Mutants of a minibinder directed at human replication factor C subunit 1

The target was a segment of human replication factor C subunit 1, the large subunit of the complex that loads the sliding clamp onto DNA. The site comprised a short loop and a neighboring helix, which presented hydrophobic side chains among charged ones.

Target sequence: GSSGSSGKALGSKEIPKGAENCLEGLIFVITGVLESIERDEAKSLIERYGGKVTGNVSKKTNYLVMGRDSGQSKSDKAAALGTKIIDEDGLLNLIRTMPGKKSKYEIAVETE

Starting binder sequence: QRRRREEEEEEEELLREFSPIEQLYIMMIIRIMSIGRAILAAAGGSRGARRVYRRLMRLAEILRRMNQRRMAERARRENQ

Predicted structure:
């Protein structure tokens, strides 16, 4: 018999497995209440993949992750600065699709 | 009330990051977008309201590009 461990997640958001360091060099701000993951979980997830989370939109911020009940102030500033605005699904999709980045050690070993 | 105080502190911190001219542009852009949203909320089904909204958003985008160029020039000077 087939086991239920096939990993099918219908009707809920699963945390994808992304490539190592796929968010390296990217800076995020999280605002509002996300649909399926808590703010702290989202922060940990971003950091797990090499990203950085800050509390305020700055000129260095790459993405604003918006949930429910987010303040208009942060979204307005993001738009004024040209910061990309995504939701929880957008964040998870980034992790799923962004290419991995090799560590300095792995790069050195691969000399060609 | 806690939300309002936190927003004020966040705004002060953001303004310290930018030059006075950059701050002016950011404030203008935010105000223009707010006006555009208010017009849509009041009369969003009107063709005239949508036209004014689009013009305001275009103006905001022009100002954003000008400010982004200014910020990039300053960042280059700070790097060297």
């Amino acid at each position: 018999g087939s086991s239920g461990s096939s990993g099918k997640a219908l009707g809920s958001k699963e945390i994808p497995k992304g490539a190592e360091n796929c968010l390296e060099g990217l800076i995020f701000v999280i605002t509002g209440v996300l649909e399926s993951i808590e703010r702290d979980e989202a922060k940990s997830l971003i950091e797990r993949y090499g990203g950085k989370v800050t509390g305020n939109v700055s000129k260095k911020t790459n993405y604003l992750v918006m949930g429910r009940d987010s303040g208009q102030s942060k979204s307005d500033k993001a738009a004024a600065l040209g910061t990309k605005i995504i939701d929880e699904d957008g964040l998870l999709n980034l992790i799923r699709t962004m290419p991995g980045k090799k560590s300095k050690y792995e790069i050195a070993v691969e000399t060609e | 009330q806690r939300r309002r105080r936190e927003e004020e502190e966040e705004e002060e911190e953001l303004l310290r990051e930018f030059s006075p001219i950059e701050q002016l542009y950011i404030m203008m852009i935010i105000r223009i977008m707010s006006i555009g949203r208010a017009i849509l909320a009041a009369a969003g089904g009107s063709r005239g309201a949508r036209r004014v909204y689009r013009r305001l958003m275009r103006l905001a985008e022009i100002l954003r590009r000008m400010n982004q160029r200014r910020m990039a020039e300053r960042a280059r000077r700070e790097n060297q």

Every structure was computed and every outcome was inferred from those structures, with nothing measured.

The target's loop included Val57, Ser58 and Lys59, and its helix presented Gln72, Asp76, Lys77, Ala79, Ala80 and Leu81. The binder's first helix lay against the loop and target Lys77, while its second and third helices met the target helix. All mutations were made in the binder, and each mutant was built from and compared with the incumbent, the best design up to that point.

The first mutant, with methionine in place of Leu14 and lysine in place of Glu17, Arg64 and Arg74, was strongly disfavored by the calculation. No reliable bound arrangement emerged. Binder Glu17 had rested against target Ser58 and Lys59, so a lysine there may have been repelled, although the four effects could not be separated.

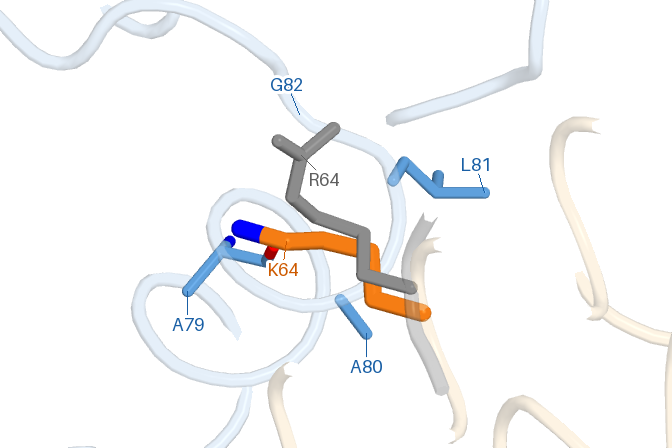
Lysine (orange) in place of Arg64 (gray), with target Ala79, Ala80, Leu81 and Gly82 (blue). In every panel, a dashed line is a polar contact in that particular model; the discussion ignores those that don't recur across predictions.

Leucine in place of Met28 left predicted binding about the same and was not retained. Neither side chain at this second-helix position made lasting contact with the target.

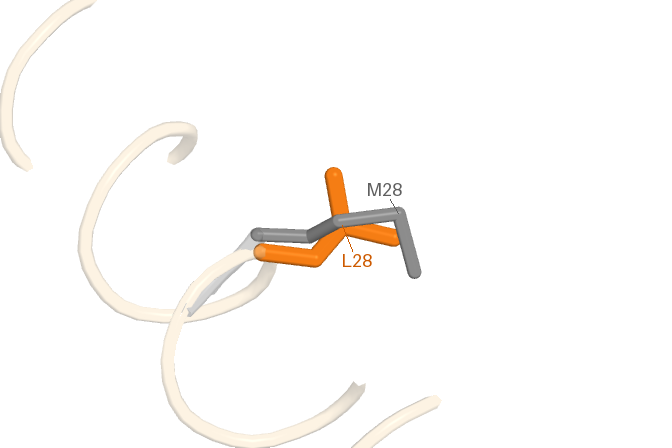
Leucine in place of Met28, with no target residue near enough to draw.

Phenylalanine in place of Leu14 was predicted to improve binding, and this mutant became the incumbent. From the first helix, leucine had touched only target Lys77, whereas phenylalanine also reached Val57 and Leu81. The larger ring probably filled hydrophobic space between the target's loop and helix.

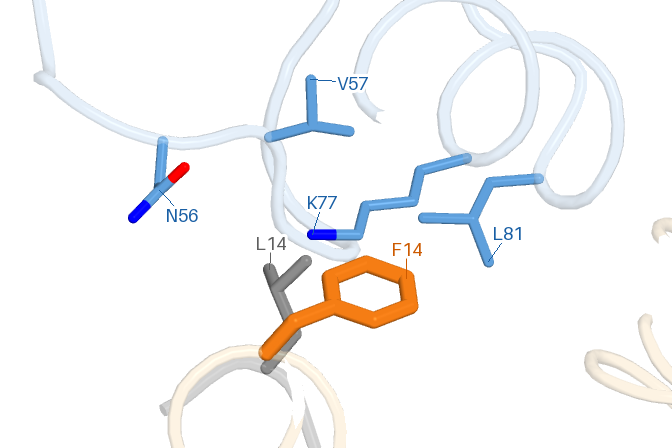
Phenylalanine in place of Leu14, with target Asn56, Val57, Lys77 and Leu81.

With arginine in place of Ala41, the modelled interaction was essentially unchanged, and the incumbent stood. Neither residue engaged the target from this point on the second helix. Binder Met71 lost its contact with target Leu81 at no evident cost.

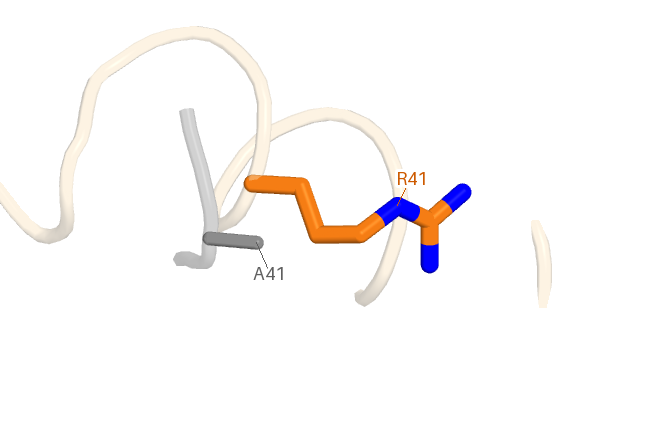
Arginine in place of Ala41, with no target residue in range.

Glutamine in place of Ser34 was about equal by the score and was set aside. The longer side chain grazed target Asp76, which serine had not steadily reached, but so light a touch apparently added little.

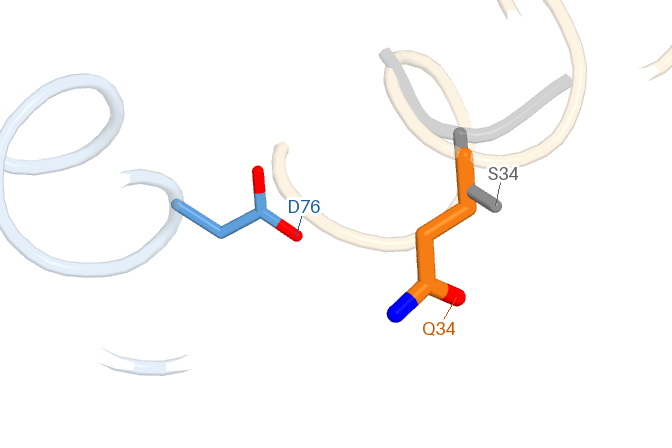
Glutamine in place of Ser34, with target Asp76.

A mutant combining aspartate in place of Glu17, lysine in place of Phe18, tyrosine in place of Arg74 and glutamine in place of Glu78 was far less likely to bind, by the model. It could not be placed on the target with confidence. Binder Phe18, in the loop after the first helix, had lain against target Lys59 and Leu81. Exchanging that ring for a positive charge while shortening the adjacent glutamate plausibly undid this part of the interface, though no single mutation could be blamed.

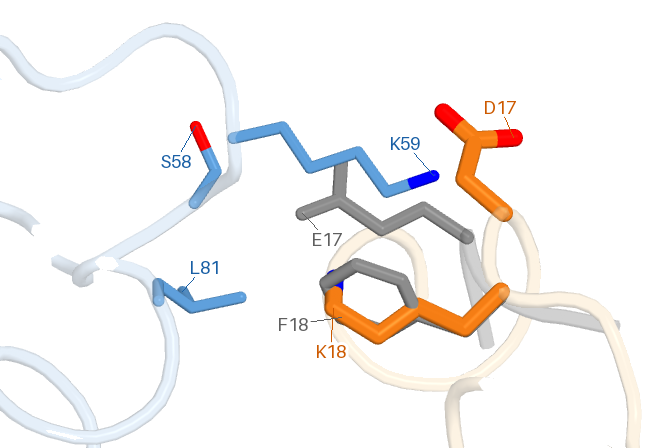
Lysine in place of Phe18 and aspartate in place of Glu17, with target Ser58, Lys59 and Leu81.

Tryptophan in place of Phe18 was predicted to impair binding and was rejected. Both rings contacted target Lys59 and Leu81, so the contacts did not explain the decline. The bulkier indole may have fitted the same space less well.

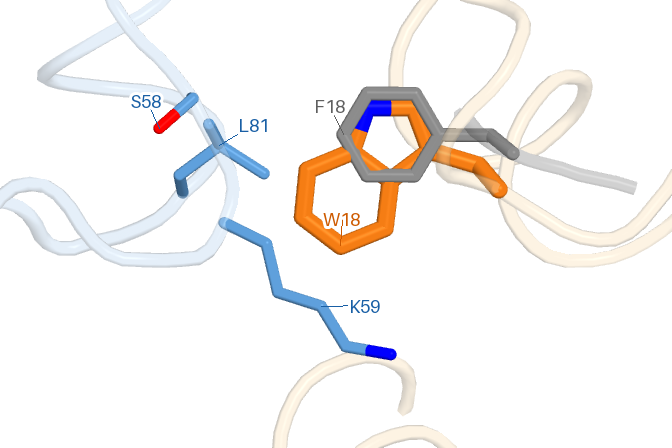
Tryptophan in place of Phe18, with target Ser58, Lys59 and Leu81.

The calculation was indifferent to leucine in place of Asn67, and the incumbent was kept. Unlike asparagine, this third-helix leucine brushed target Ala80 and Leu81. However, binder Arg64 parted from target Gly82 and binder Met71 from target Leu81, perhaps offsetting any gain.

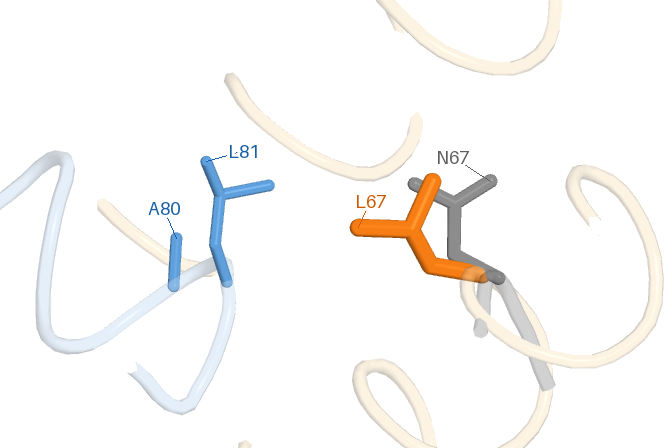
Leucine in place of Asn67, with target Ala80 and Leu81.

Phenylalanine in place of Ile30 made no appreciable difference to predicted binding and was not adopted. Either residue covered target Asp76, Lys77 and Ala80 from the second helix, so the ring found no new partner. Target Leu81 gained contact with binder Arg64 and lost it with binder Ile26.

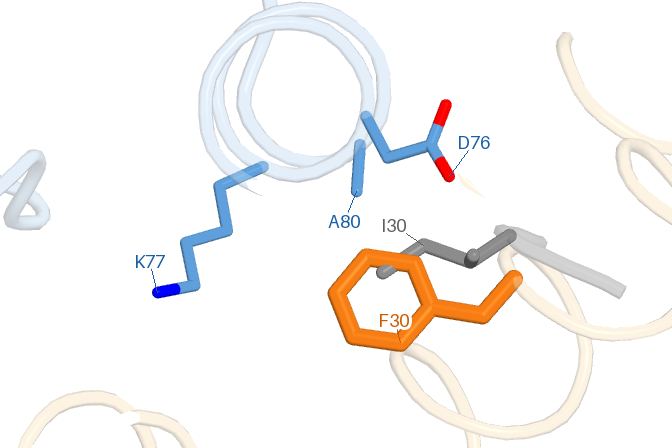
Phenylalanine in place of Ile30, with target Asp76, Lys77 and Ala80.

With isoleucine in place of Glu17, the modelled interaction became much weaker. Glutamate had packed against target Ser58 and Lys59 and hydrogen-bonded to the Lys59 backbone, but isoleucine kept only the Ser58 contact. Binder Phe14 also came away from target Val57 and Leu81. A salt bridge from binder Glu10 to target Lys74 and a contact from binder Glu13 to target Asn56 did not compensate. The hydrogen bond, which a hydrocarbon side chain cannot make, seemed to help hold the first helix in position.

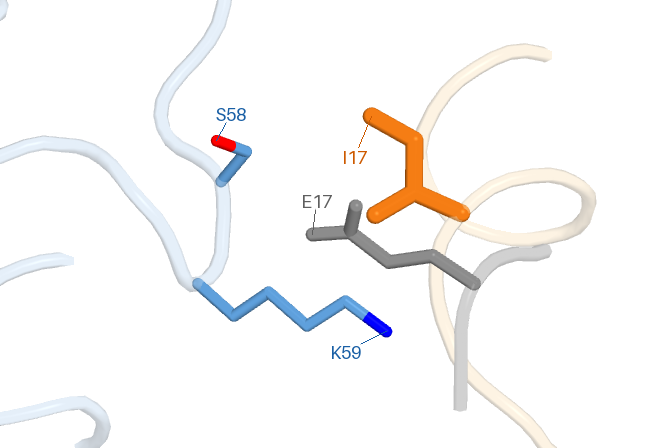
Isoleucine in place of Glu17, with target Ser58 and Lys59.

Alanine in place of Glu10 was neither favored nor disfavored, and glutamate stayed. Although it had formed a salt bridge with target Lys74 in the starting design, in the incumbent it merely skimmed target Lys77. Alanine made similarly faint contact with target Asn56 and Lys77, suggesting a peripheral position.

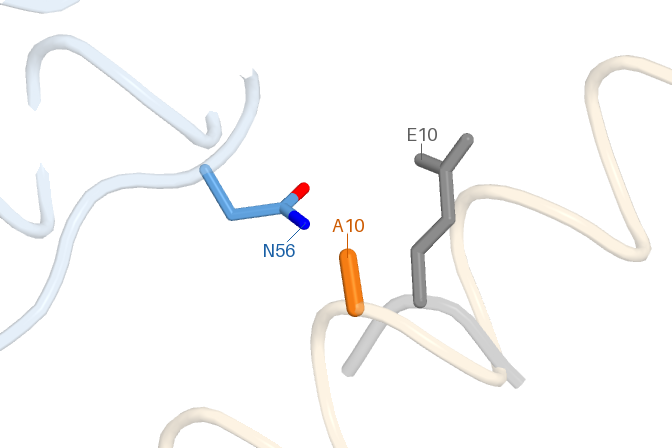
Alanine in place of Glu10, with target Asn56.

Leucine in place of Glu11 was superior by the score and was carried forward. A first-helix salt bridge to target Lys77 gave way to a glancing contact. Binder Arg64 gained target Leu81, while binder Ile30 lost target Lys77 and binder Met71 lost target Leu81. These changes offered no clear explanation, although exposed salt bridges often contribute little because water competes for both charges.

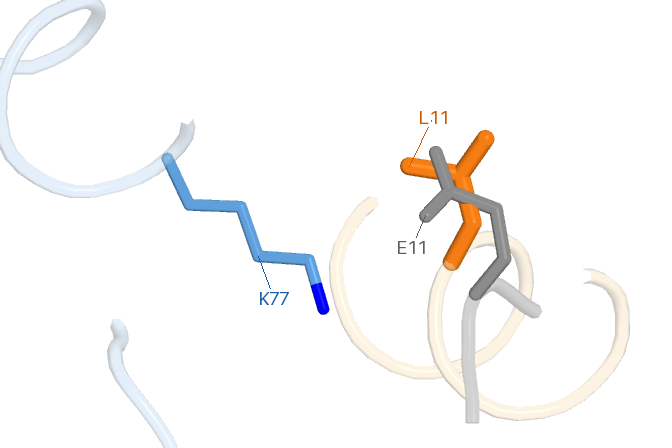
Leucine in place of Glu11, with target Lys77.

Methionine in place of Leu24 left the binder about as likely to bind, by the model, and was not kept. This second-helix position had no persistent target contact before or after.

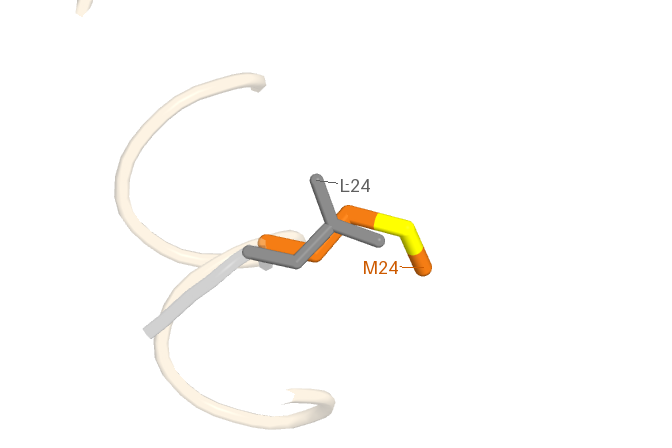
Methionine in place of Leu24, with no target residue close enough to show.

Threonine in place of Ile21, leucine in place of Met33, glutamine in place of Ser34 and aspartate in place of Glu61 were together favored by the calculation, and all four entered the incumbent. Binder Leu33 kept methionine's contact with target Asp76 but not with Ala79. Binder Gln34, earlier neutral alone, lightly touched target Asp76, while positions 21 and 61 stayed off the interface. Binder Arg64 lost target Gly82. The contacts did not account for the gain, and no one mutation could be credited.

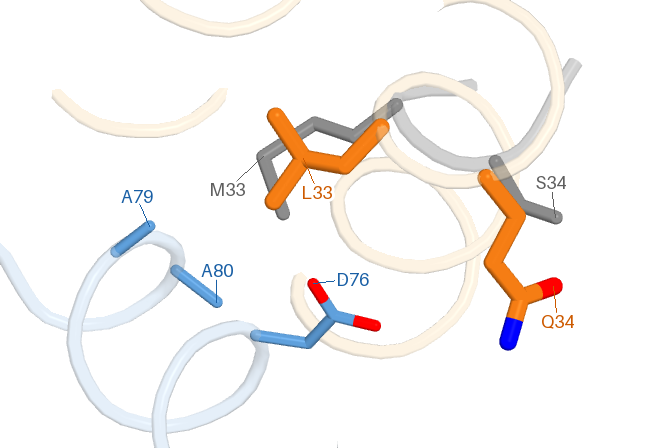
Leucine in place of Met33 and glutamine in place of Ser34, with target Asp76, Ala79 and Ala80.

Leucine in place of Phe18 was predicted to impair binding severely. It still met target Lys59 but no longer reached Leu81. Binder Glu17 also lost target Ser58 and binder Leu33 lost target Asp76, although binder Ile26 gained target Ala80. Together with the tryptophan result, this suggested that spanning the target's loop and helix depended on phenylalanine's size and shape as well as its hydrophobicity.

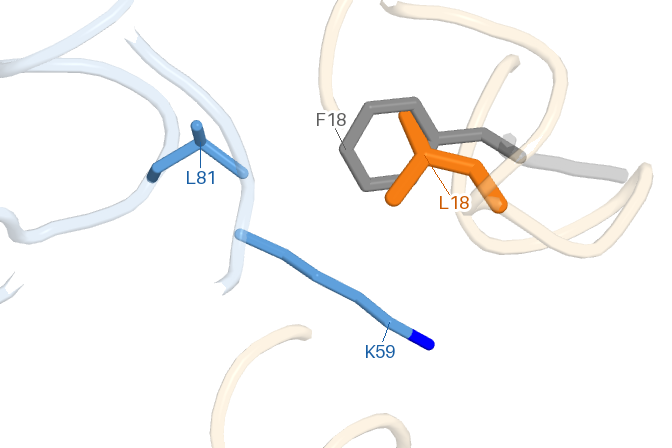
Leucine in place of Phe18, with target Lys59 and Leu81.

Leucine in place of Met27 was comparable by the score, so the incumbent remained. Neither residue held a steady contact with the target from this part of the second helix.

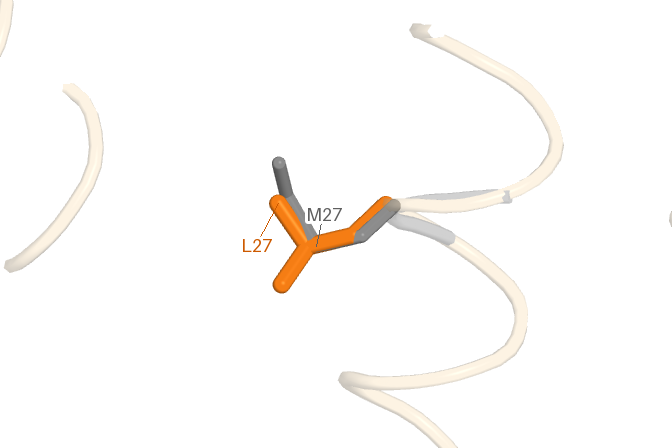
Leucine in place of Met27, with no target residue within drawing distance.

A mutant with glutamate in place of both Leu11 and Phe14, methionine in place of Leu33 and lysine in place of Ala75 was far inferior by the score. Binder Phe14 had nestled among target Val57, Ser58, Lys77 and Leu81, whereas Glu14 made only a salt bridge to Lys77. Binder Glu11 and Lys75 had no stable partners, binder Met33 regained target Ala79, and binder Arg37 lost target Gln72. Removal of the ring was the likeliest cause, but the reversions at positions 11 and 33 may have contributed.

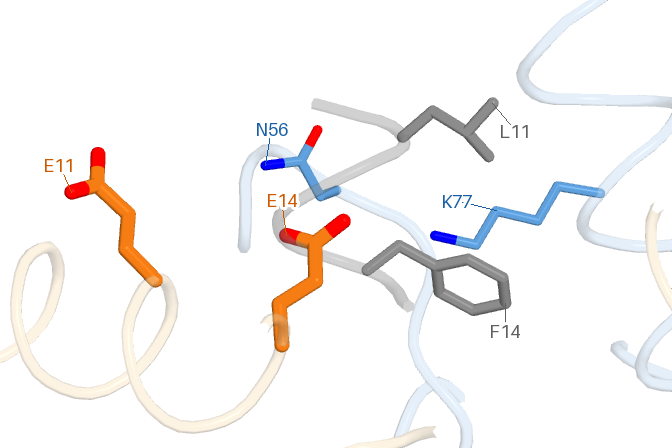
Glutamate in place of Phe14 and Leu11, with target Asn56 and Lys77 and the old binder superimposed on the new pose.

Glutamine in place of Glu17, glycine in place of Ile26, asparagine in place of Arg37 and tyrosine in place of Gln68 were jointly disfavored by a wide margin. The calculation gave no dependable complex. In the incumbent, binder Glu17 had bonded to the target loop, binder Ile26 had leaned on target Leu81, binder Arg37 had formed a salt bridge with target Asp76, and binder Gln68 had hydrogen-bonded to the backbone of target Leu81. Disturbing any of these could have mattered, as could glycine's tendency to destabilize helices.

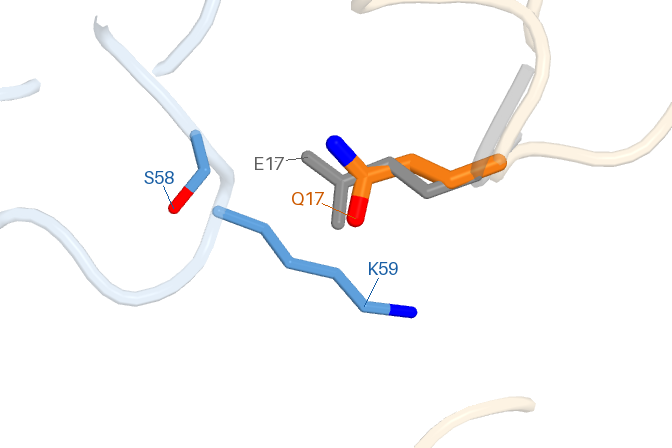
Glutamine in place of Glu17, with target Ser58 and Lys59 and the mutant superimposed on the incumbent's pose.

The best design overall carried Leu11, Phe14, Thr21, Leu33, Gln34 and Asp61. It was far superior to the starting binder by the score, and its interface was predicted with confidence.

Final binder sequence: QRRRREEEEELEEFLREFSPTEQLYIMMIIRILQIGRAILAAAGGSRGARRVYRRLMRLADILRRMNQRRMAERARRENQ

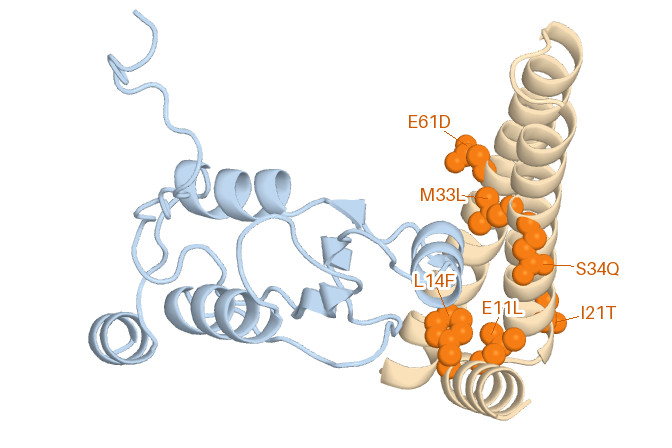
The final complex, with the target pale blue, the binder pale orange and side chains differing from the start as orange spheres.

The predictions favored a binder that bridged the target's loop and helix, with the clearest evidence at three positions. These were phenylalanine at 14, reaching target Val57, Ser58, Lys77 and Leu81; glutamate at 17, hydrogen-bonding to the backbone of target Lys59; and phenylalanine at 18, spanning target Lys59 and Leu81. Leucine was also preferred to glutamate at 11.

Around this core, hydrophobic binder residues at 26, 29, 30, 33 and 71 covered the target helix. Binder Arg37 paired with target Asp76, binder Arg64 lay across target Ala80 and Leu81, and binder Gln68 bonded to the Leu81 backbone, although none of these was individually shown to be necessary. The predictions argued against leucine or tryptophan at 18 and isoleucine at 17 and, less certainly because the mutations came in groups, against charges at 14 or 18 and other replacements for Glu17. Single mutations away from the interface brought no predicted benefit.